# Redesigning a nanobody against a copper-binding helical bundle

The target is a four-helix bundle copper-binding protein from Facklamia lactis.

Target sequence: MTKEALMEKVLKCKQACDHCFEMCLQEEDANAMVDCIRTDRECSEVCGMVLQLGNRDSVVFNEIVIACVKICKVCAEECEKHAEHHEHCKECAEACRECEAACETFLK

Starting nanobody (both chains are numbered sequentially): QVQLQESGGGLVQPGGSLRLSCAASGSISSDYTVGWYRQAPGKQREPVAISRIDGPAFYAEPVKGRFTISRDNAQNKVYLQMNSLKPEDTAVYYCWLENSDELFGSWGQGTQVTVSS

Computed backbone of the complex, before any changes:
Amino acid sequence: MTKEALMEKVLKCKQACDHCFEMCLQEEDANAMVDCIRTDRECSEVCGMVLQLGNRDSVVFNEIVIACVKICKVCAEECEKHAEHHEHCKECAEACRECEAACETFLK
Amino acid sequence: QVQLQESGGGLVQPGGSLRLSCAASGSISSDYTVGWYRQAPGKQREPVAISRIDGPAFYAEPVKGRFTISRDNAQNKVYLQMNSLKPEDTAVYYCWLENSDELFGSWGQGTQVTVSS
């Protein structure tokens, strides 16, 4: 997998997490969405760092991609719990699973 | 390291059915998340169906209602029943599993599914 192909998946994942974060905050029962909100934010932040370091000669790029694998897994698991009733969670879960797989492939 | 081997792919006409099977070389416990991904020509790998530990299975929107994932932990197998197949389902299908203690999931080598009139 090329770095460019990875960056496309990471960007899509960041956008999905940002959207899901905002939509979860607007839910009437936002308290039921707290774990999804937290993982969306953290996943978006790590994806953002991958995008920033991916455009540089960073000595820690692979390490941040490793962190991205972990947070995408956690975010996907959390969003999957809500995907049946929340379209934004379904879309985020799909993007996070695609990003998790892309990060794994890049690191292998 | 768990090794995965898919079978059951092939050529089928639109509207047909296939059942994919995935054999694991080691024990798969209820602690494993298992699933199927696919990769169409010129596209990146995408999730299709994921069997979650706690709740209903997750299905990608294009396959919801047509595909069913199941698992047999006693036989260390994962299945994907594919009904009402469409040309858009043409792809290499990969079995996948992971647990929370492992950074990377395990992948099979893939099985080709071709839906053609």

All structures and changes in binding described here are computed, not measured.

## G55V + P56M + G105S

Is G55V + P56M + G105S predicted to outperform the starting design? Yes, and it becomes the current lead.

In the nanobody's CDR2, Val55 rests against target Lys81, where glycine had no steady contact, and Met56 packs against target Glu84, which proline only grazed. In CDR3, Ser105 keeps the backbone hydrogen bond to target Glu104 and adds one through its hydroxyl. Nanobody Arg52 also gains a salt bridge to target Glu80. Longer CDR2 side chains plausibly reach more surface, but the credit cannot be divided.

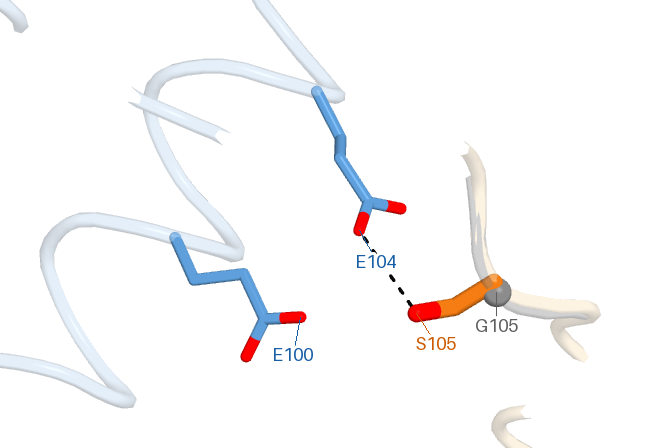
G105S beside target Glu100 and Glu104, with the old side chain gray, the new one orange and target residues blue. These views use one predicted model apiece and draw its polar contacts as dashes; the discussion ignores those that don't recur across predictions.

## R52I + F104L

Would R52I + F104L give a firmer grip? No, the predicted hold is far weaker.

No reliable bound structure emerges. In the lead, CDR2's Arg52 pairs with target Glu80 and hydrogen-bonds to the backbone of target Glu77, and isoleucine's side chain can do neither. CDR3's Phe104 lies against target Val69, Glu104 and Leu107, a patch leucine may cover less well. Either loss could be responsible.

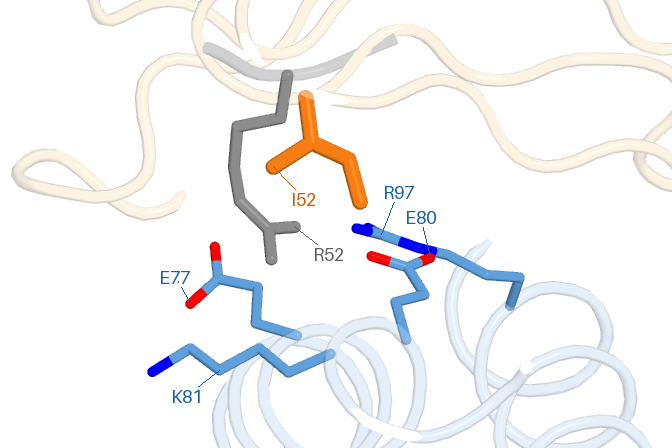
R52I, overlaid on the earlier pose, near target Glu77, Glu80, Lys81 and Arg97.

## T33R + Y59E

Could T33R + Y59E boost affinity? No, it is expected to reduce it sharply.

The model cannot place this design with confidence. CDR1's Thr33 only brushes target Arg97, and CDR2's Tyr59 only brushes target Lys90, so lost contacts explain little. An arginine at 33 might crowd and repel Arg97.

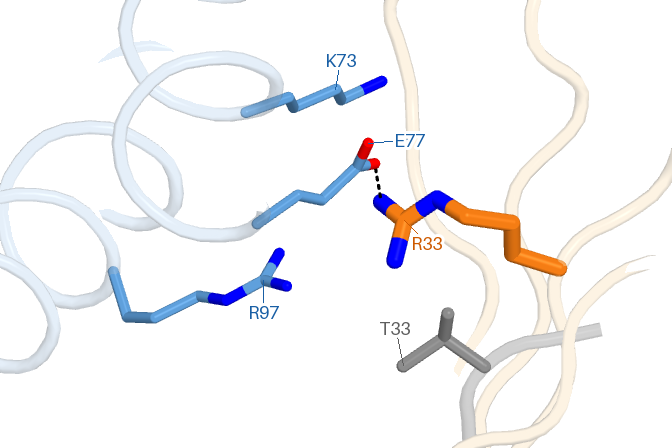
T33R with target Lys73, Glu77 and Arg97.

## E98Y + S105Y

Which way does predicted binding move with E98Y + S105Y? Steeply downward.

The nanobody's Glu98, in CDR3, forms a salt bridge with target Arg97 and leans on target Lys73, while Ser105 bonds to target Glu104. With tyrosines at both positions, no convincing complex forms. The rings may be too bulky for these polar sites.

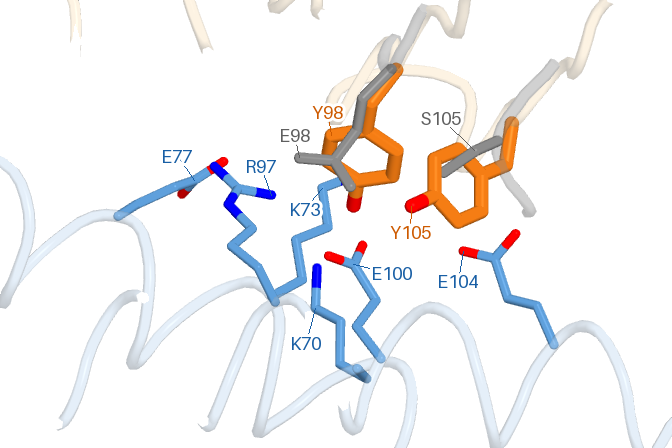
E98Y + S105Y, overlaid on the earlier pose, near target Lys73, Arg97, Glu100 and Glu104.

## Y59F + S105G

Does Y59F + S105G tend to improve or spoil modelled binding? It seems to do neither, so the lead stays.

Nanobody Phe59 grazes target Lys90 just as tyrosine did. Gly105 gives up the side-chain bond to target Glu104 but keeps the backbone one. Unless the replacements offset each other, neither hydroxyl matters much, which suggests that the earlier gain owed more to Val55 and Met56.

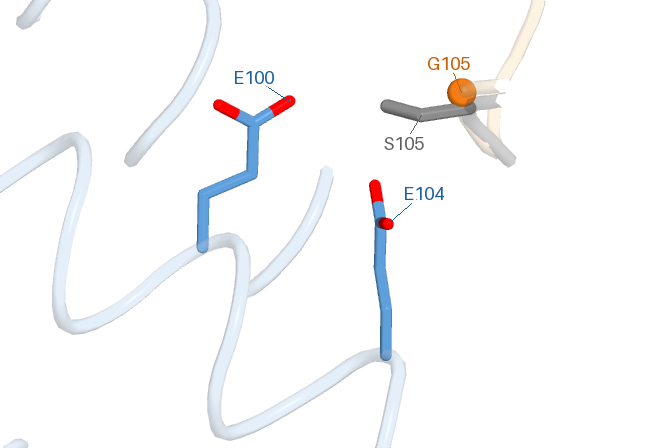
S105G beside target Glu100 and Glu104.

## V55G + E98R

If the current lead acquired V55G + E98R, where would binding go? Far downward, the prediction says.

The binding mode becomes uncertain. Gly55 removes the side chain that touched target Lys81, although the starting design docked with glycine there. That points toward nanobody Arg98, which puts a positive charge beside target Lys73 and Arg97.

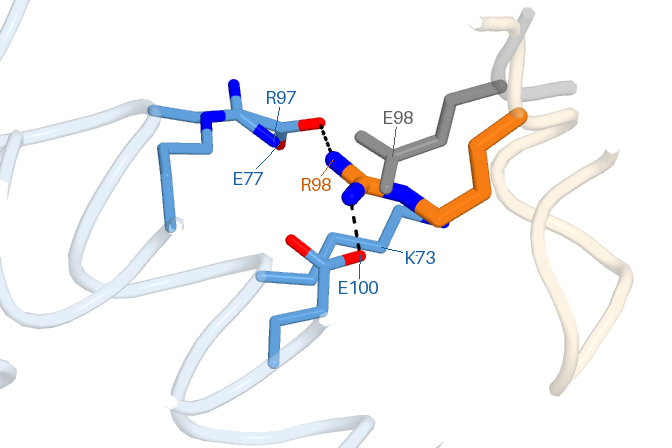
E98R among target Lys73, Glu77, Arg97 and Glu100.

## D54G + N99Q

Does D54G + N99Q beat the current lead? In the prediction it does, and both replacements are carried forward.

The contacts do not explain why. CDR2 position 54 has no steady contact before or after, and CDR3's Gln99 makes the same backbone hydrogen bond to target Lys73 as asparagine. Removing a negative charge near an acidic surface, or loosening the loop, might help.

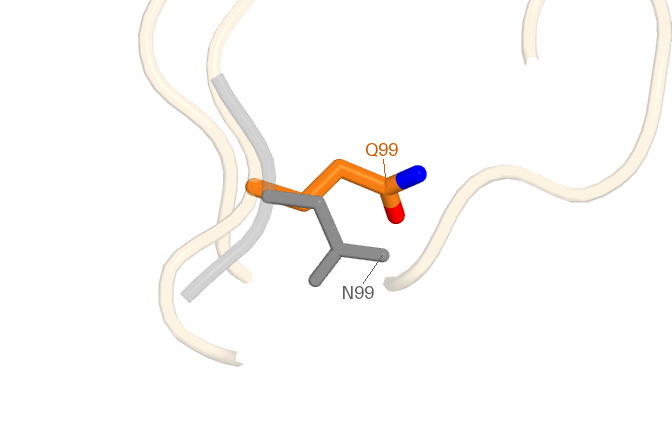
N99Q, with no target residue close enough to be drawn.

## V55R + E98R

Would the nanobody hold on more firmly with V55R + E98R? No, much less firmly, according to the model.

Nanobody Val55 now packs against target Glu80, and nanobody Glu98 sits near target Glu77 and Glu100, so arginines might look attractive. Yet no dependable placement is found. The target's Lys73, Lys81 and Arg97 are interspersed with those acids and may repel the added charges.

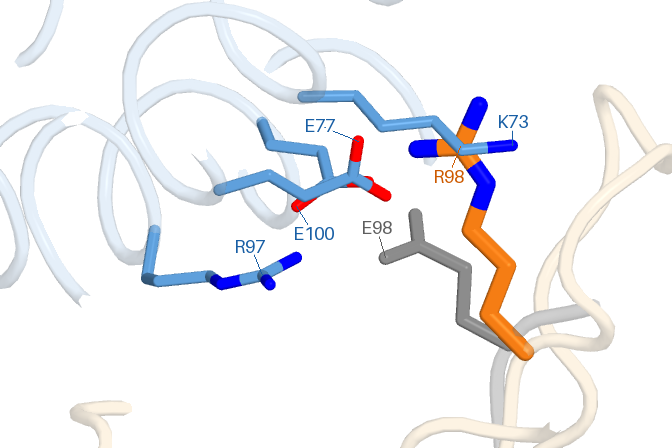
E98R, overlaid on the earlier pose, among target Lys73, Glu77, Arg97 and Glu100.

## F58V + L103R

Could F58V + L103R strengthen binding? No, a large drop is predicted.

CDR2's Phe58 lies against target Lys90 and Glu94, whose carbon chains offer a surface for a flat ring. CDR3's Leu103 nestles against target Val69 and Lys70. Valine shortens the reach at one site and arginine brings charge to the other, and either could explain why the design has no well-defined pose.

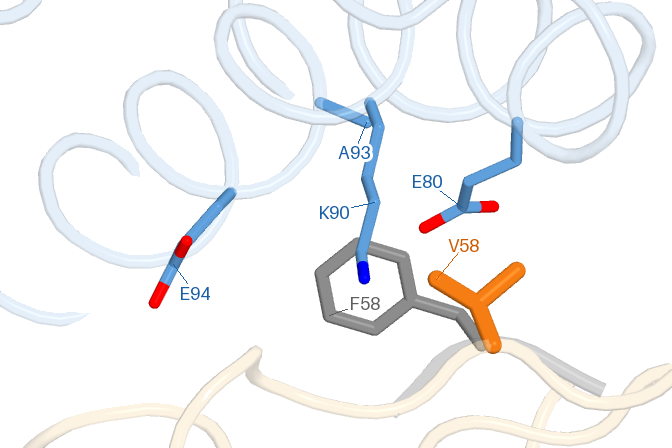
F58V, overlaid on the earlier pose, near target Glu80, Lys90, Ala93 and Glu94.

## R52K + F58L + S105D

In which direction does R52K + F58L + S105D push computed binding? Strongly downward.

The model settles on no trustworthy complex. Nanobody Lys52 keeps the charge but lacks arginine's broad hydrogen-bonding head for engaging target Glu77 and Glu80. Leu58 loses the ring, and Asp105 sets an acid against target Glu104. Any of these might contribute.

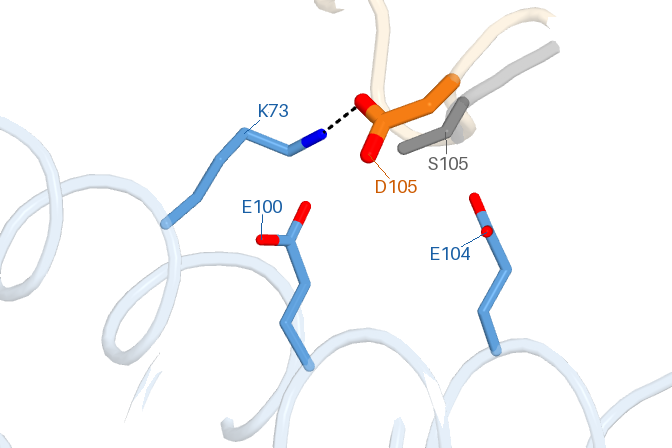
S105D with target Lys73, Glu100 and Glu104.

## F58S + S100D

Is F58S + S100D likely to help or harm? It is predicted to do considerable harm.

Serine at nanobody position 58 cannot match the ring's coverage of target Lys90 and Glu94. CDR3's Ser100 bonds to target Lys73 through its backbone, which aspartate could also do, but the new charge may sit badly near target Glu77. No firm pose is available to test either idea.

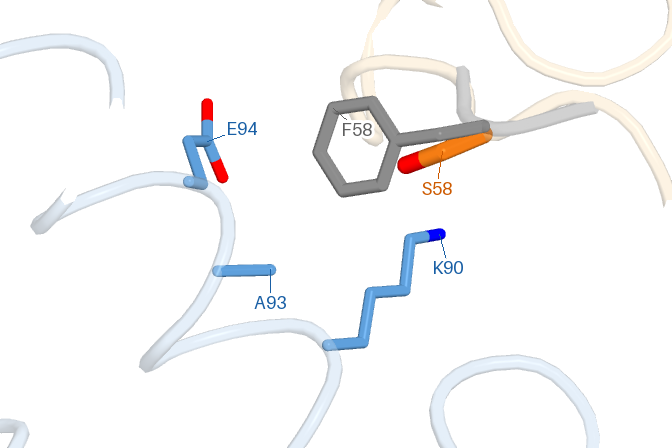
F58S, overlaid on the earlier pose, near target Lys90, Ala93 and Glu94.

## W96G + S100N + L103F

Suppose the lead took on W96G + S100N + L103F: which way would binding move? Most likely far downward, as modelled.

These CDR3 replacements leave the docking unresolved. Glycine removes the Trp96 ring that rests on target Arg97 and may also support the loop. Asn100 and Phe103 add bulk near target Lys73 and Val69, respectively. The lost tryptophan is a natural suspect, but it is not tested alone.

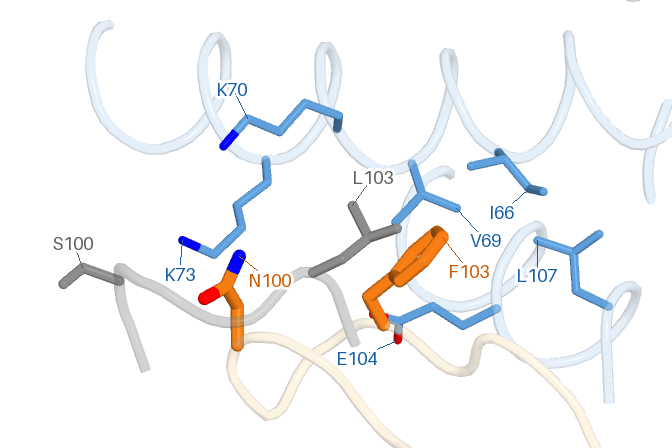
L103F + S100N near target Ile66, Val69, Lys70 and Lys73.

## R52L + F58L + Y59R

Does R52L + F58L + Y59R outperform the current lead? No, it is predicted to fall far short.

In CDR2, Leu52 cannot form the salt bridge to target Glu80, Leu58 offers no ring to target Lys90 and Glu94, and Arg59 brings a like charge toward Lys90. These changes may compound one another, and no credible complex results.

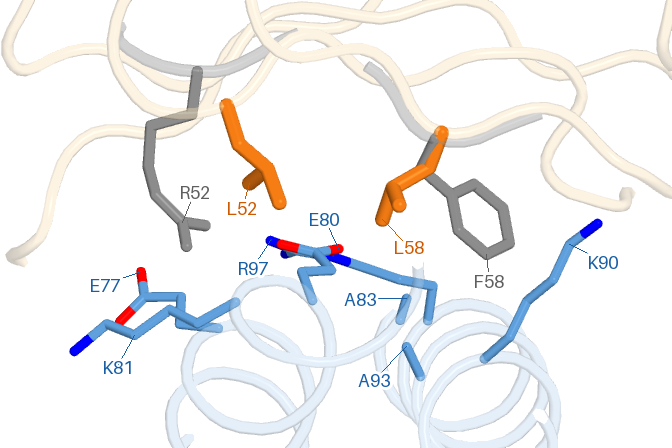
R52L + F58L, overlaid on the earlier pose, near target Glu77, Glu80, Lys90 and Arg97.

## F58T + Y59M + L103A

Would F58T + Y59M + L103A tighten the hold? No, the computed hold is much looser.

Nanobody Thr58 and Ala103 shrink the side chains covering the target's Lys90 and Val69 patches, respectively, while Met59 replaces a residue that is scarcely in contact. Lost packing at both ends of the interface could be why the model cannot seat this design reliably.

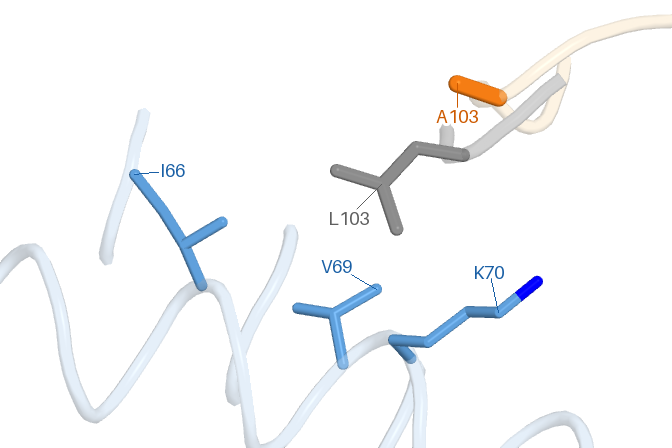
L103A, overlaid on the earlier pose, near target Ile66, Val69 and Lys70.

## D31N + E98R + Q99L

Could D31N + E98R + Q99L raise affinity? No, it likely lowers it in the model.

Nanobody Arg98 forms a salt bridge with target Glu100, but loses the one with target Arg97 and lies close to the positive charges of both Arg97 and Lys73. Nanobody Leu99 and Glu102 lose their backbone bonds to Lys73, while CDR1 position 31 remains out of steady contact. Reversing the charge at 98 appears to swap one repulsion for another.

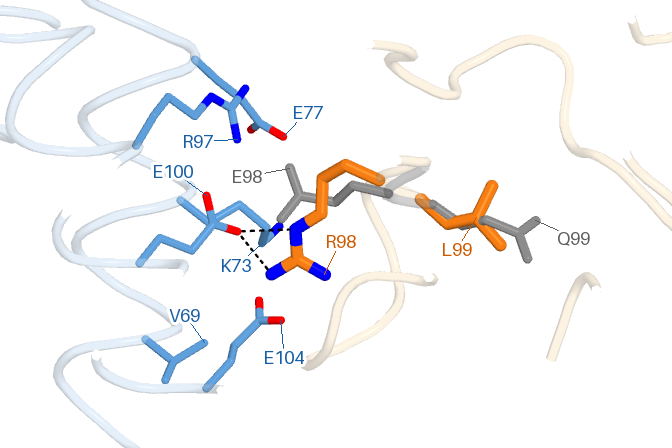
E98R + Q99L near target Lys73, Glu77, Arg97 and Glu100.

## I53T + E98N

Which way does I53T + E98N move predicted binding? Upward, making this design the current lead.

Nanobody Asn98 hydrogen-bonds to target Lys73, Arg97 and Glu100. A neutral amide can both donate and accept, so it plausibly suits this mixed-charge site without glutamate's repulsion from target Glu77 and Glu100. Nanobody Ser100 gains a bond to Glu77, and framework Tyr37 one to Arg97's backbone, though Gln99 and Ser100 lose their backbone bonds to Lys73. CDR2's Thr53, like isoleucine, has no steady contact, but an indirect contribution remains possible.

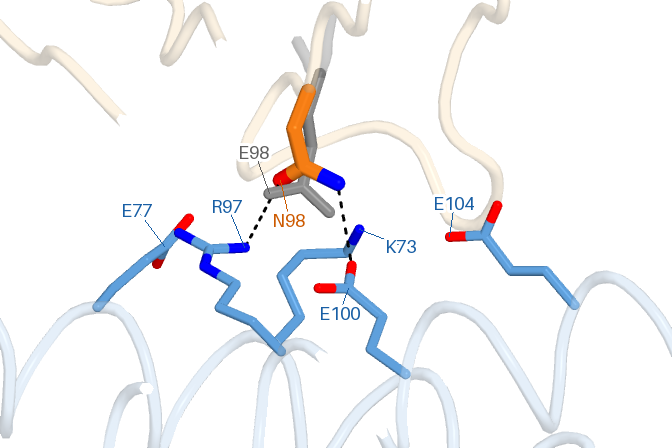
E98N among target Lys73, Glu77, Arg97, Glu100 and Glu104.

## V34A + F58L

Does V34A + F58L tend to improve or spoil binding? It is predicted to spoil it.

Nanobody Leu58 leaves target Lys90 and Glu94 for Glu80 and Ala83, and nanobody Arg52 loses its hold on target Glu77 and Glu80. Contacts gained elsewhere, including nanobody Tyr59's backbone bond to Lys90, evidently fail to compensate. Leucine may disturb CDR2's seating, although Ala34 in CDR1, which has no steady target contact, could also act through the fold.

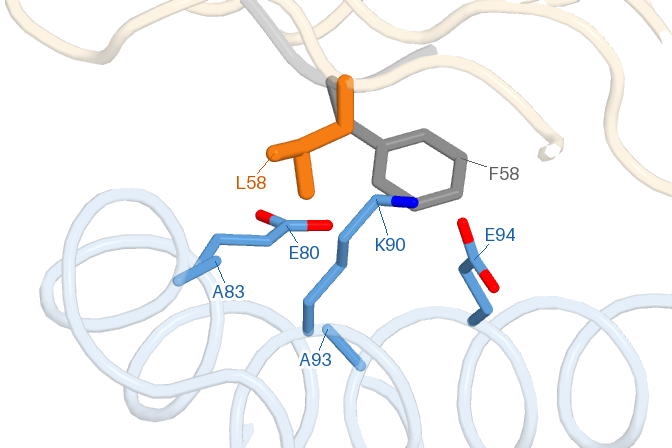
F58L near target Glu80, Ala83, Lys90, Ala93 and Glu94.

## T33Y + W96Y

If the current lead gained T33Y + W96Y, where would binding go? Sharply downward, by prediction.

Both nanobody positions adjoin target Arg97, Thr33 lightly and Trp96 through real packing. Tyrosine could crowd the first site and underfill the second, but with no assured bound structure, that remains an inference.

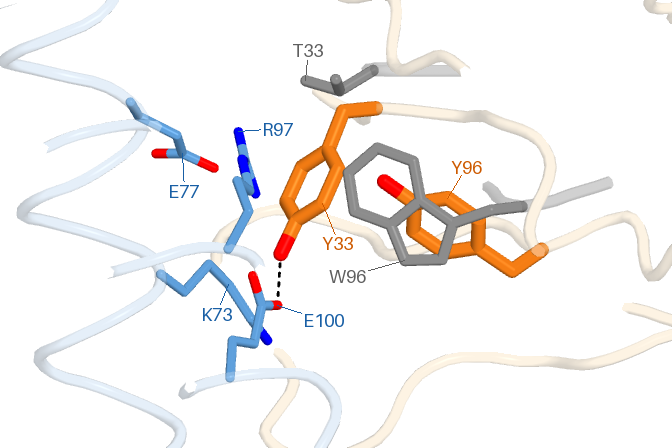
T33Y + W96Y near target Lys73, Glu77, Arg97 and Glu100.

## The resulting design

The best design overall carries I53T + D54G + G55V + P56M + E98N + N99Q + G105S. It is predicted to bind far better than the start, with a confidently modelled interface.

Final sequence: QVQLQESGGGLVQPGGSLRLSCAASGSISSDYTVGWYRQAPGKQREPVAISRTGVMAFYAEPVKGRFTISRDNAQNKVYLQMNSLKPEDTAVYYCWLNQSDELFSSWGQGTQVTVSS

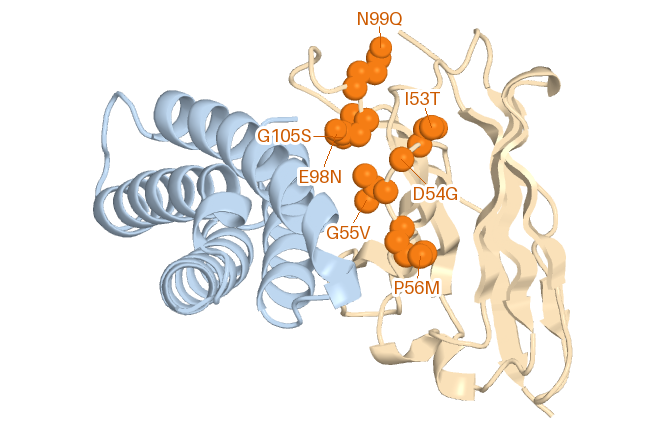
The final complex, with the target pale blue, the nanobody pale orange and side chains that differ from the start as orange spheres.

## What this target wants

The target presents helices on which positive and negative charges intermingle. At nanobody position 98, the predictions favor a small, neutral amide that can bridge target Lys73, Arg97 and Glu100. They also favor keeping Trp96 against target Arg97, with a small residue at 33 nearby.

In CDR2, they favor Arg52 for target Glu77 and Glu80, Phe58 for target Lys90 and Glu94, and nonpolar side chains at 55 and 56 to reach target Glu80, Lys81 and Glu84. In CDR3, hydrophobic Leu103 and Phe104 cover the patch around target Val69 and Leu107, and either serine or glycine at 105 supplies the backbone bond to target Glu104. Framework residues Tyr37, Gln44, Pro47, Ile50, Glu61 and Trp107 add contacts but were never varied.

The predictions discourage arginine or tyrosine at 98, bulk or negative charge at 105, and replacing Arg52, Phe58, Trp96, Leu103 or Phe104. Because every design combines replacements, these are patterns across designs rather than isolated effects.